# Side-chain preferences of a minibinder against a Subtercola zinc-finger domain

The target was a protein from Subtercola containing the C-terminal treble-clef zinc-finger domain of an elongation factor G-binding protein.

Target sequence: MTGMQIRHSIVNGSAAEVANIVLPSDFVELDWANLDFLGWRDSHSPHLGYIIRWNGDEPEGIIVREADGPLSRRRMMMCQLCRATHTEHGVSLFSAKRSGEAGLAGNTVGTYICANLGCSANIRVEVPHASYYADPQSVLDQKVEGLQSRVNGFLGDVMRPLD

The site included a strand at target residues 107–112, a helix carrying F154 and D157, and loops around P70, R98 and R160. The starting minibinder had 91 residues, and its third strand paired with that target strand.

Starting sequence: MKLKDMSAEELIKLAEEKVKEAKEKGDPEKLMAEVGEVARALKTLKDLIKMLEALEKLGLAIPFFPDEAVILFFDGDRFYGVEIPLSNFKN

This is the structural model for those sequences.
């Protein structure tokens, strides 16, 4: 996947916002076979991030923004995409402007996501080996399916028209 | 009655009613879009701040952004809300 394909995949950004996207520093070295989606924080605009999914050769992506606010930071927080739990600052509230007319009116959706937007790597580090009867690859496959389903659900919410 | 004809106090009450309705019905997506329309009908930043304070007391998340008002309702799974540029308001 090229940087131009990524820029053209963004459904909720202005032309200026899309043009200003800073790709990951390791973009050329990405292991696409082990990515369920591509997520990263913008190094020039640290509160911005990007989530790119693909269905075969057709990428779709969104711009997300980390929300600062009086949210509890003392609890263990769970990422709503990969279901990993983190302590302090490992999970953030991210919001995305909706696509189309709804987004022009300022309508947004949001959820809790791993602060580094690196859910694909996070689920692979957490390889289960505590069960006598669970095949580790089968457990990972279920986590991958769940992650993809929840990413698709969130991006679907960004793209669904308000009726 | 049109939103433009309502006082700030009437608009704040209307926004509170829509939030309470979203809590009862569990249908925040449209109701929060309507809260956004109500908030945009306010004329001054002072009145917007009053609305934000009232909504925060109802439990909505009001994260800080330097150039926008952001109002978020959490339904247990998603945040639904609106972003409103502060430049839309006088003072």
């Amino acid at each position: 996947m090229t940087g131009m394909q990524i820029r053209h995949s963004i459904v909720n950004g202005s032309a200026a916002e899309v043009a200003n996207i800073v790709l990951p520093s390791d973009f050329v070295e990405l292991d696409w076979a082990n990515l369920d989606f591509l997520g990263w924080r913008d190094s020039h605009s640290p509160h911005l991030g990007y989530i790119i999914r693909w269905n075969g050769d057709e990428p779709e992506g969104i711009i997300v923004r980390e929300a600062d606010g009086p949210l509890s930071r003392r609890r263990m927080m769970m990422c709503q995409l990969c279901r990993a739990t983190h302590t302090e600052h490992g999970v953030s509230l991210f919001s995305a402007k909706r696509s189309g007319e709804a987004g022009l009116a300022g309508n947004t959706v949001g959820t809790y996501i791993c602060a580094n937007l690196g859910c694909s790597a996070n689920i692979r580090v957490e390889v289960p080996h505590a069960s006598y009867y669970a095949d580790p690859q089968s457990v990972l496959d279920q986590k991958v399916e769940g992650l993809q389903s929840r990413v698709n659900g969130f991006l679907g919410d960004v793209m669904r028209p308000l009726d | 009655m049109k939103l433009k004809d309502m006082s700030a106090e009437e608009l704040i009450k209307l926004a509170e009613e829509k939030v309470k309705e979203a809590k009862e019905k569990g249908d925040p997506e449209k109701l929060m879009a309507e809260v956004g329309e109500v908030a945009r009908a306010l004329k001054t930043l002072k009145d917007l701040i009053k609305m934000l304070e009232a909504l925060e007391k109802l439990g909505l998340a009001i994260p800080f952004f330097p150039d926008e008002a952001v109002i978020l309702f959490f339904d247990g799974d998603r945040f639904y809300g609106v972003e409103i540029p502060l430049s839309n308001f006088k003072n």

All structures and binding effects described here were computed, and remain unmeasured predictions. Each trial applied edits to the best binder so far, called the template, and was judged against it.

## The end of the third strand

Trial 1 made the edit E83->D, shortening a binder residue that lay against the target's K97 and T108 and formed a backbone hydrogen bond with its G106. Computed binding went up, and the edit entered the template. Aspartate kept the K97 contact and backbone bond but left T108, while binder E68 gained a salt bridge to K97. A shorter acid may fit better here.

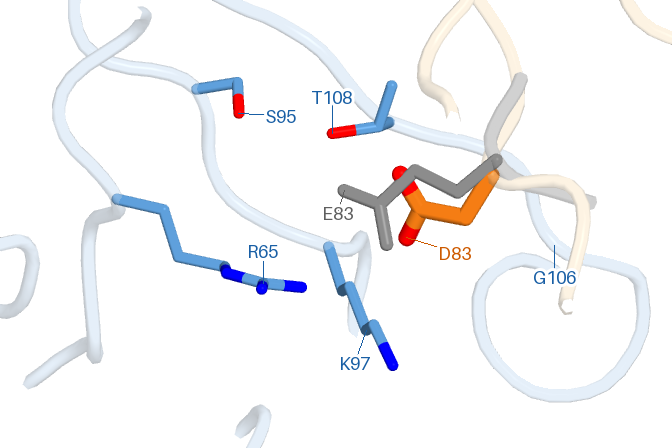
E83->D beside target K97, G106 and T108, with the old side chain gray, the new one orange and target residues blue. Only one of the repeated predictions is pictured each time, with dashes for its possible hydrogen bonds; only those that persist from model to model count as bonds in the text.

Trial 2 combined A33->L + E68->Y + D83->P. The binder's A33 had grazed target N107, its E68 had paired with R65 and K97, and its D83 had met K97 and G106. Computed binding fell sharply, and the complex could not be modelled reliably. Removing acids near basic residues may have hurt, as may proline's inability to donate a backbone hydrogen bond.

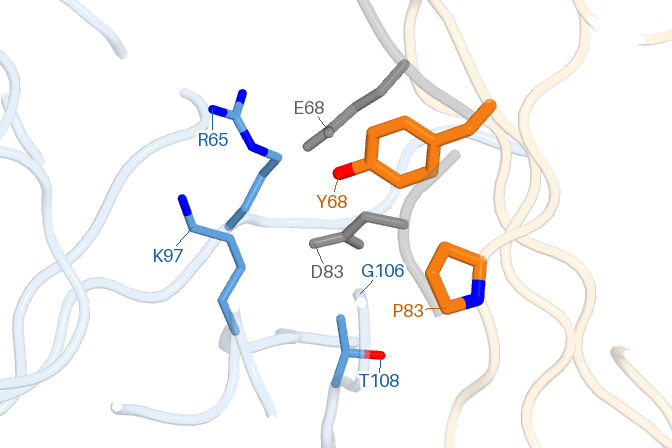
E68->Y + D83->P near target R65, K97 and G106.

## The loop at binder position 78 and the neighbouring strands

In trial 3, R78->W replaced a loop arginine that rested on the target's F154 and formed a salt bridge with its D157. Computed binding went down steeply. Tryptophan contacted target L81, T111 and F154 and hydrogen-bonded to D157, but this apparently did not make up for the lost charge pairing.

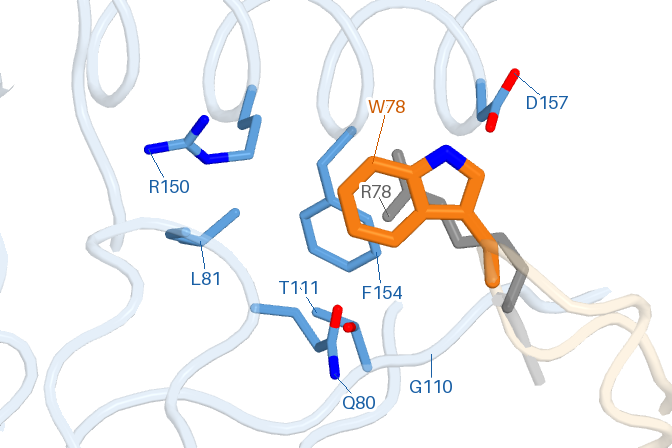
R78->W with target L81, T111, F154 and D157.

Trial 4 tested P63->M in the binder's first strand, where proline lay against target A67. The result was a large drop in computed binding. Methionine kept that contact and reached target S95, so the contacts offered no explanation.

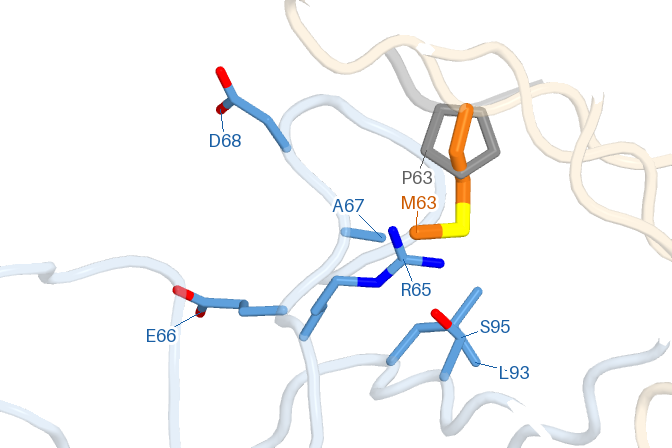
P63->M near target A67 and S95.

Trial 5 introduced R78->Y at the residue facing the target's F154 and D157. Computed binding went far down, leaving no dependable pose. This template may have relied on the salt bridge.

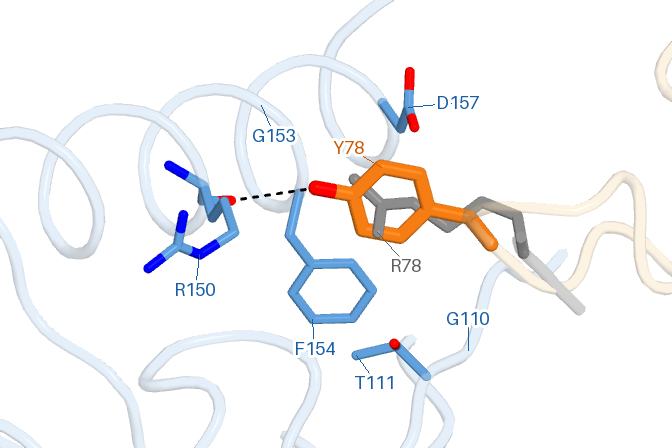
R78->Y facing target F154 and D157.

Trial 6 paired A61->F + R78->Y, adding an edit at a first-strand alanine with no stable target contact. Again, computed binding dropped heavily. Phenylalanine only brushed the target's Y112, and tyrosine lay on its T111 and F154, with nothing replacing the salt bridge.

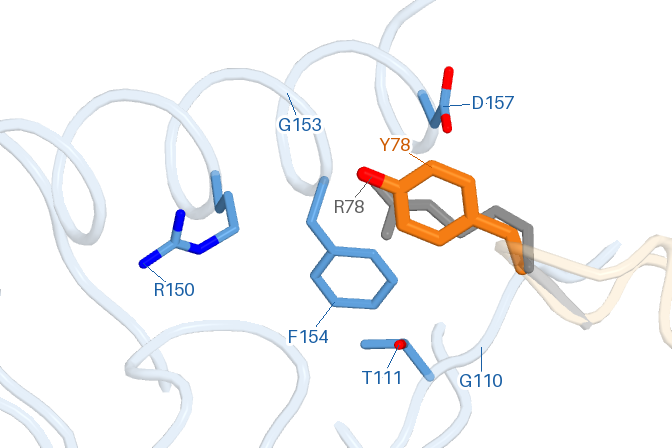
R78->Y with target T111, F154 and D157.

Trial 7 made R40->L + F79->Y + Y80->Q. The binder's helical R40 had hydrogen-bonded to the backbone of target A105; in its third strand, F79 had lain on L93, G110 and Y112, and Y80 on V109. Computed binding went down. Y79 preserved its contacts, whereas L40 lost hold of the target and Q80 only skimmed T108 and V109, making those edits the likelier causes.

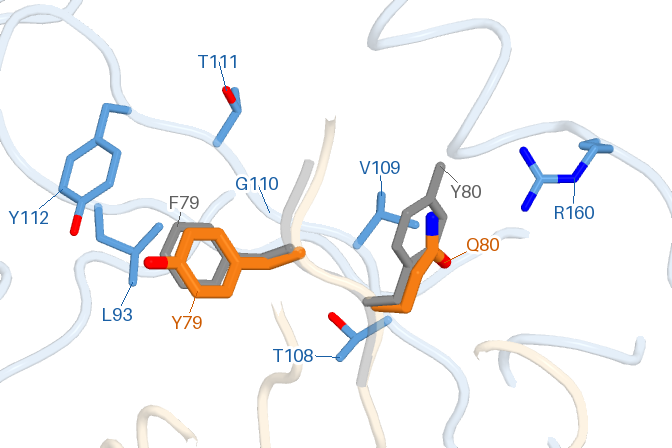
F79->Y + Y80->Q along target L93, V109, G110 and Y112.

Trial 8 joined I71->V + R78->Y, changing a second-strand residue without lasting target contact and the arginine paired with target D157. A steep fall in computed binding followed. No trustworthy pose emerged, much as with the tyrosine alone.

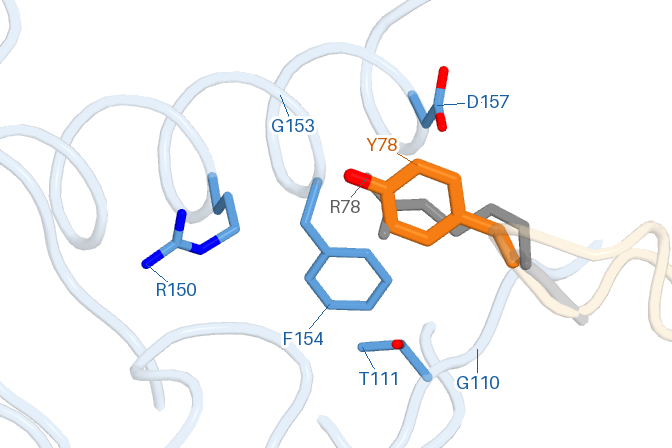
R78->Y near target R150, F154 and D157.

Trial 9 applied P63->E to the proline beside target A67. Computed binding went down greatly, and the binder could not be placed with confidence, so the cause remained unclear.

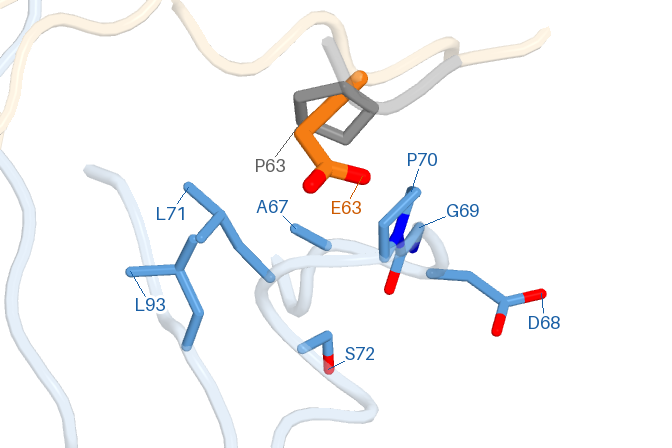
P63->E beside target A67, D68 and P70.

## The second helix and the edges of the sheet

Trial 10 combined E29->A + A61->F. The binder's E29, in its second helix, had formed salt bridges with target R98 and R160, while A61 had no regular partner. Computed binding went up substantially, and both edits were kept. A29 hardly touched the target, but F61 settled against target P70. Aromatic rings stack well on proline, which may explain the gain, although neither edit was tested alone.

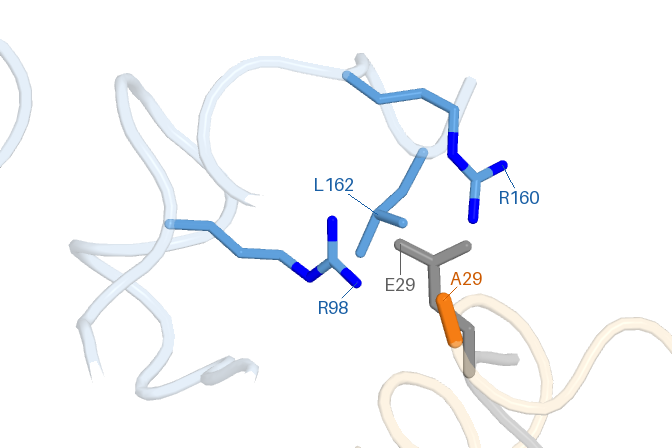
E29->A near target R98, R160 and L162.

Trial 11 made D27->N + F65->I + E68->D. Binder D27 had formed a salt bridge with target R160, F65 had lain on R65 and A67, and E68 had paired with R65. Computed binding declined. I65 and D68 retained those interactions, but neutral N27 disengaged, pointing to the lost R160 bridge as a probable cause.

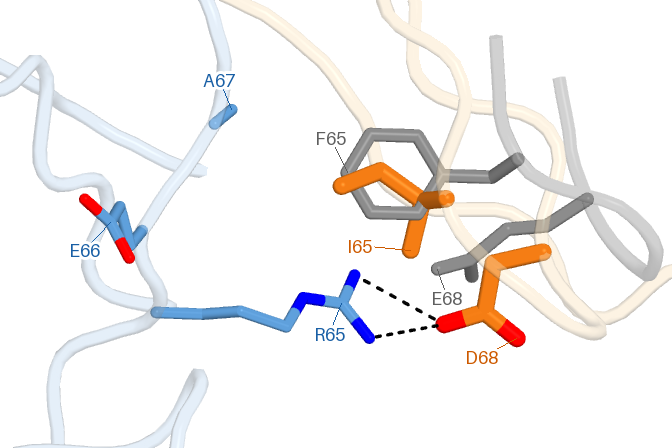
F65->I + E68->D beside target R65 and A67.

In trial 12, D83->N neutralized an aspartate that now paired with the target's R65 as well as bonding to its G106 backbone. Computed binding went down. The backbone bond survived but the salt bridge did not, suggesting that charge mattered here as well as length.

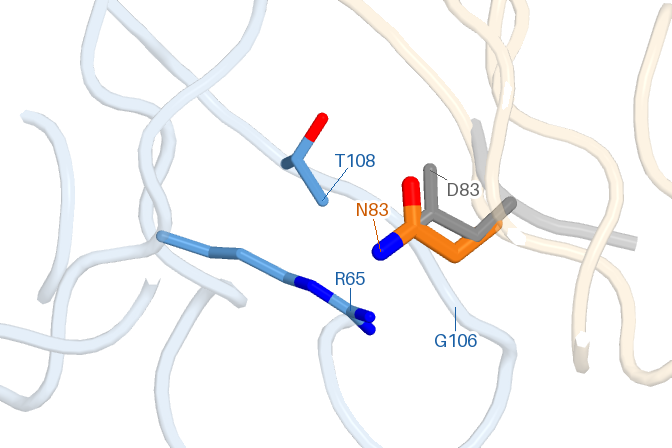
D83->N with target R65, G106 and T108.

Trial 13 tested I62->V + R78->Y. Binder I62 made no persistent target contact, while R78 now touched V109 besides F154 and D157. Computed binding dropped markedly. V62 stayed uninvolved, and Y78 lay on target T111 and F154. A new hydrogen bond from binder Y80 to D157 seemingly could not offset the missing salt bridge.

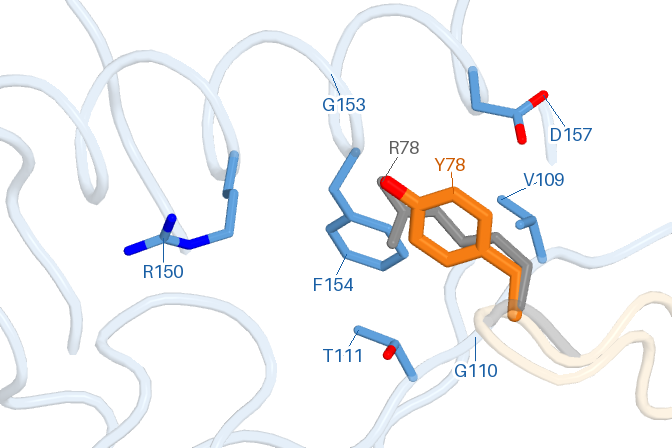
R78->Y among target V109, T111, F154 and D157.

Trial 14 made K30->R at a helical lysine that grazed target L162. Computed binding was essentially unchanged, and the template stood. Arginine reached target D163, a peripheral contact that seemed to add little.

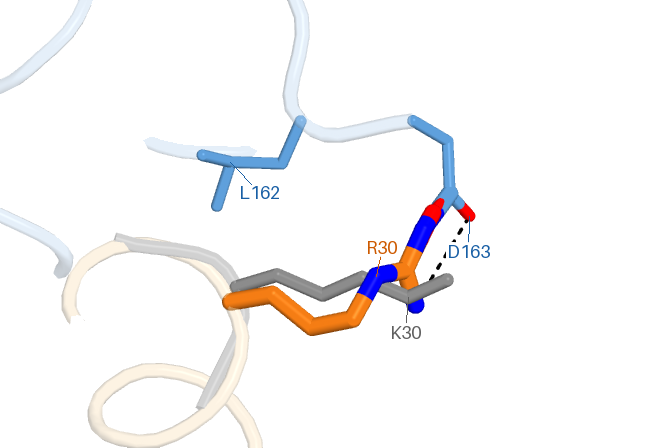
K30->R near target L162 and D163.

## The face of the sheet and its surroundings

Trial 15 combined P63->E + L72->R + R78->Y. Binder P63 had lightly touched target D68, the second strand's L72 had brushed L93 and T108, and R78 had engaged V109, F154 and D157. Computed binding went up, and all three edits joined the template. Y78 now lay against target V109, T111, F154 and D157 and hydrogen-bonded to the F154 backbone, while binder Y80 bonded to D157. This fuller seating may have compensated for the salt bridge. E63 sat near the like-charged target D68, a repulsion that R72, also grazing D68, may have softened. No edit could be credited alone, and both P63->E and R78->Y had lowered computed binding on an earlier template.

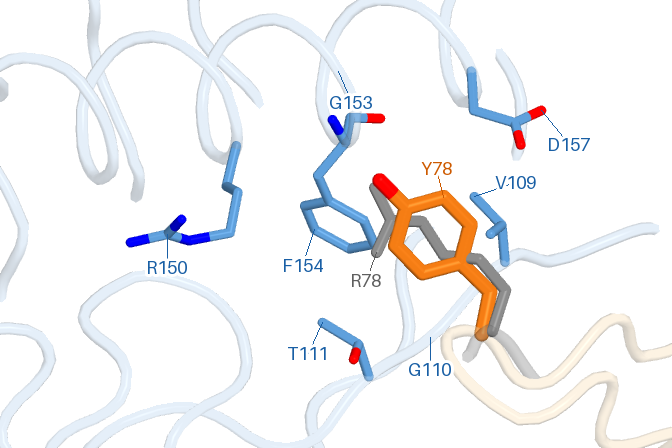
R78->Y against target V109, T111, F154 and D157.

Trial 16 tried F74->Y in the second strand, where phenylalanine just reached target L71. Computed binding held level, and the edit was not kept. Tyrosine merely skimmed target Y112, consistent with a marginal position.

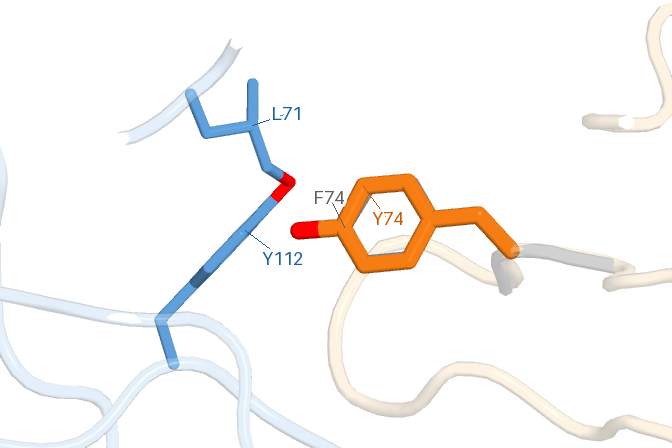
F74->Y near target L71 and Y112.

Trial 17 tested F79->Y alone, at the ring lying on target P70, L93, G110 and Y112. Computed binding hardly moved, so the template retained phenylalanine. Tyrosine preserved those contacts and the backbone bond to G110, suggesting that the ring mattered and the hydroxyl did not.

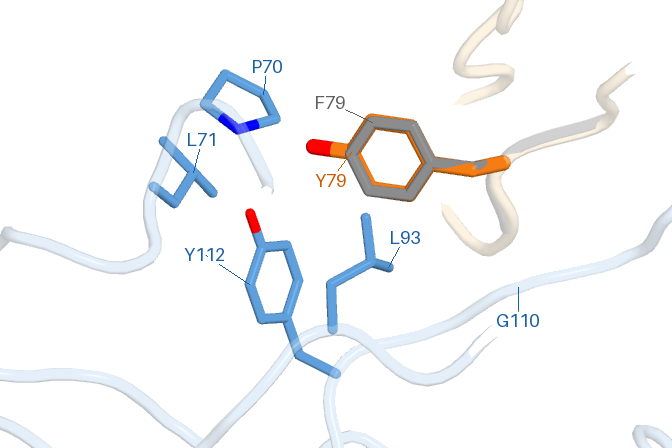
F79->Y with target P70, L93, G110 and Y112.

Trial 18 made the helix edits A33->V + K50->R. Binder A33 had grazed target N107 and L162, and K50 had no consistent contact. Computed binding stayed about the same, and neither edit was adopted. Valine sat more closely on N107, apparently to little effect, and R50 remained unengaged.

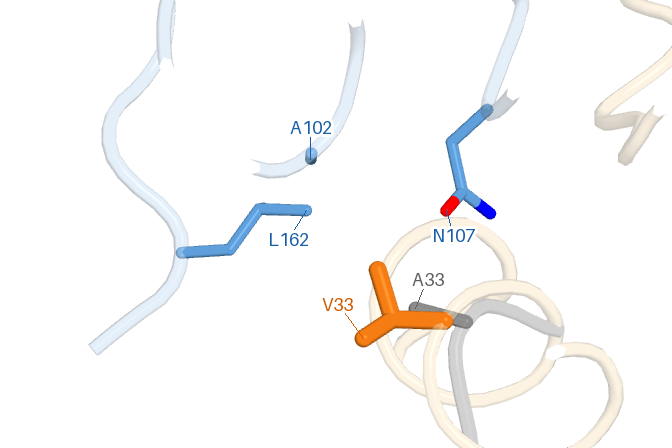
A33->V near target N107 and L162.

## What the target asked of a binder

The best design came from trial 15 and carried E29->A + A61->F + P63->E + L72->R + R78->Y + E83->D. Its computed binding was far above that of the start, and its interface was predicted with confidence.

Final sequence: MKLKDMSAEELIKLAEEKVKEAKEKGDPAKLMAEVGEVARALKTLKDLIKMLEALEKLGLFIEFFPDEAVIRFFDGDYFYGVDIPLSNFKN

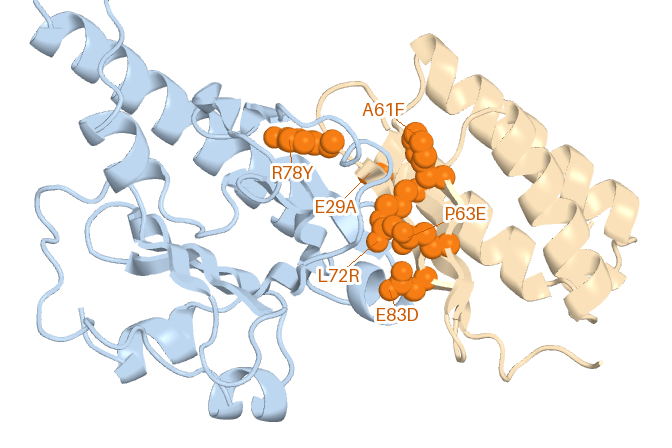
The final complex, with the target pale blue, the binder pale orange and side chains that differ from the start as orange spheres.

The predictions favored a paired strand, with binder F79, G81 and D83 making backbone bonds to target G110, T108 and G106. Around it they favored aromatic side chains: phenylalanine or tyrosine at binder position 79 over target L93 and Y112, tyrosine at 80 on V109, and probably phenylalanine at 61 on P70. Aspartate was preferred at binder position 83. Less certainly, the predictions supported keeping binder D27 opposite target R160 and binder R40 at the A105 backbone, whereas the salt bridges of binder E29 were dispensable alongside F61.

Binder position 78, facing target F154 and D157, depended on context. Arginine was the safer choice, and tyrosine was favored only together with binder E63 and R72. The predictions argued against replacing binder R78 or P63 in isolation and against neutralizing binder D83, and they offered little reward for conservative edits at the rim.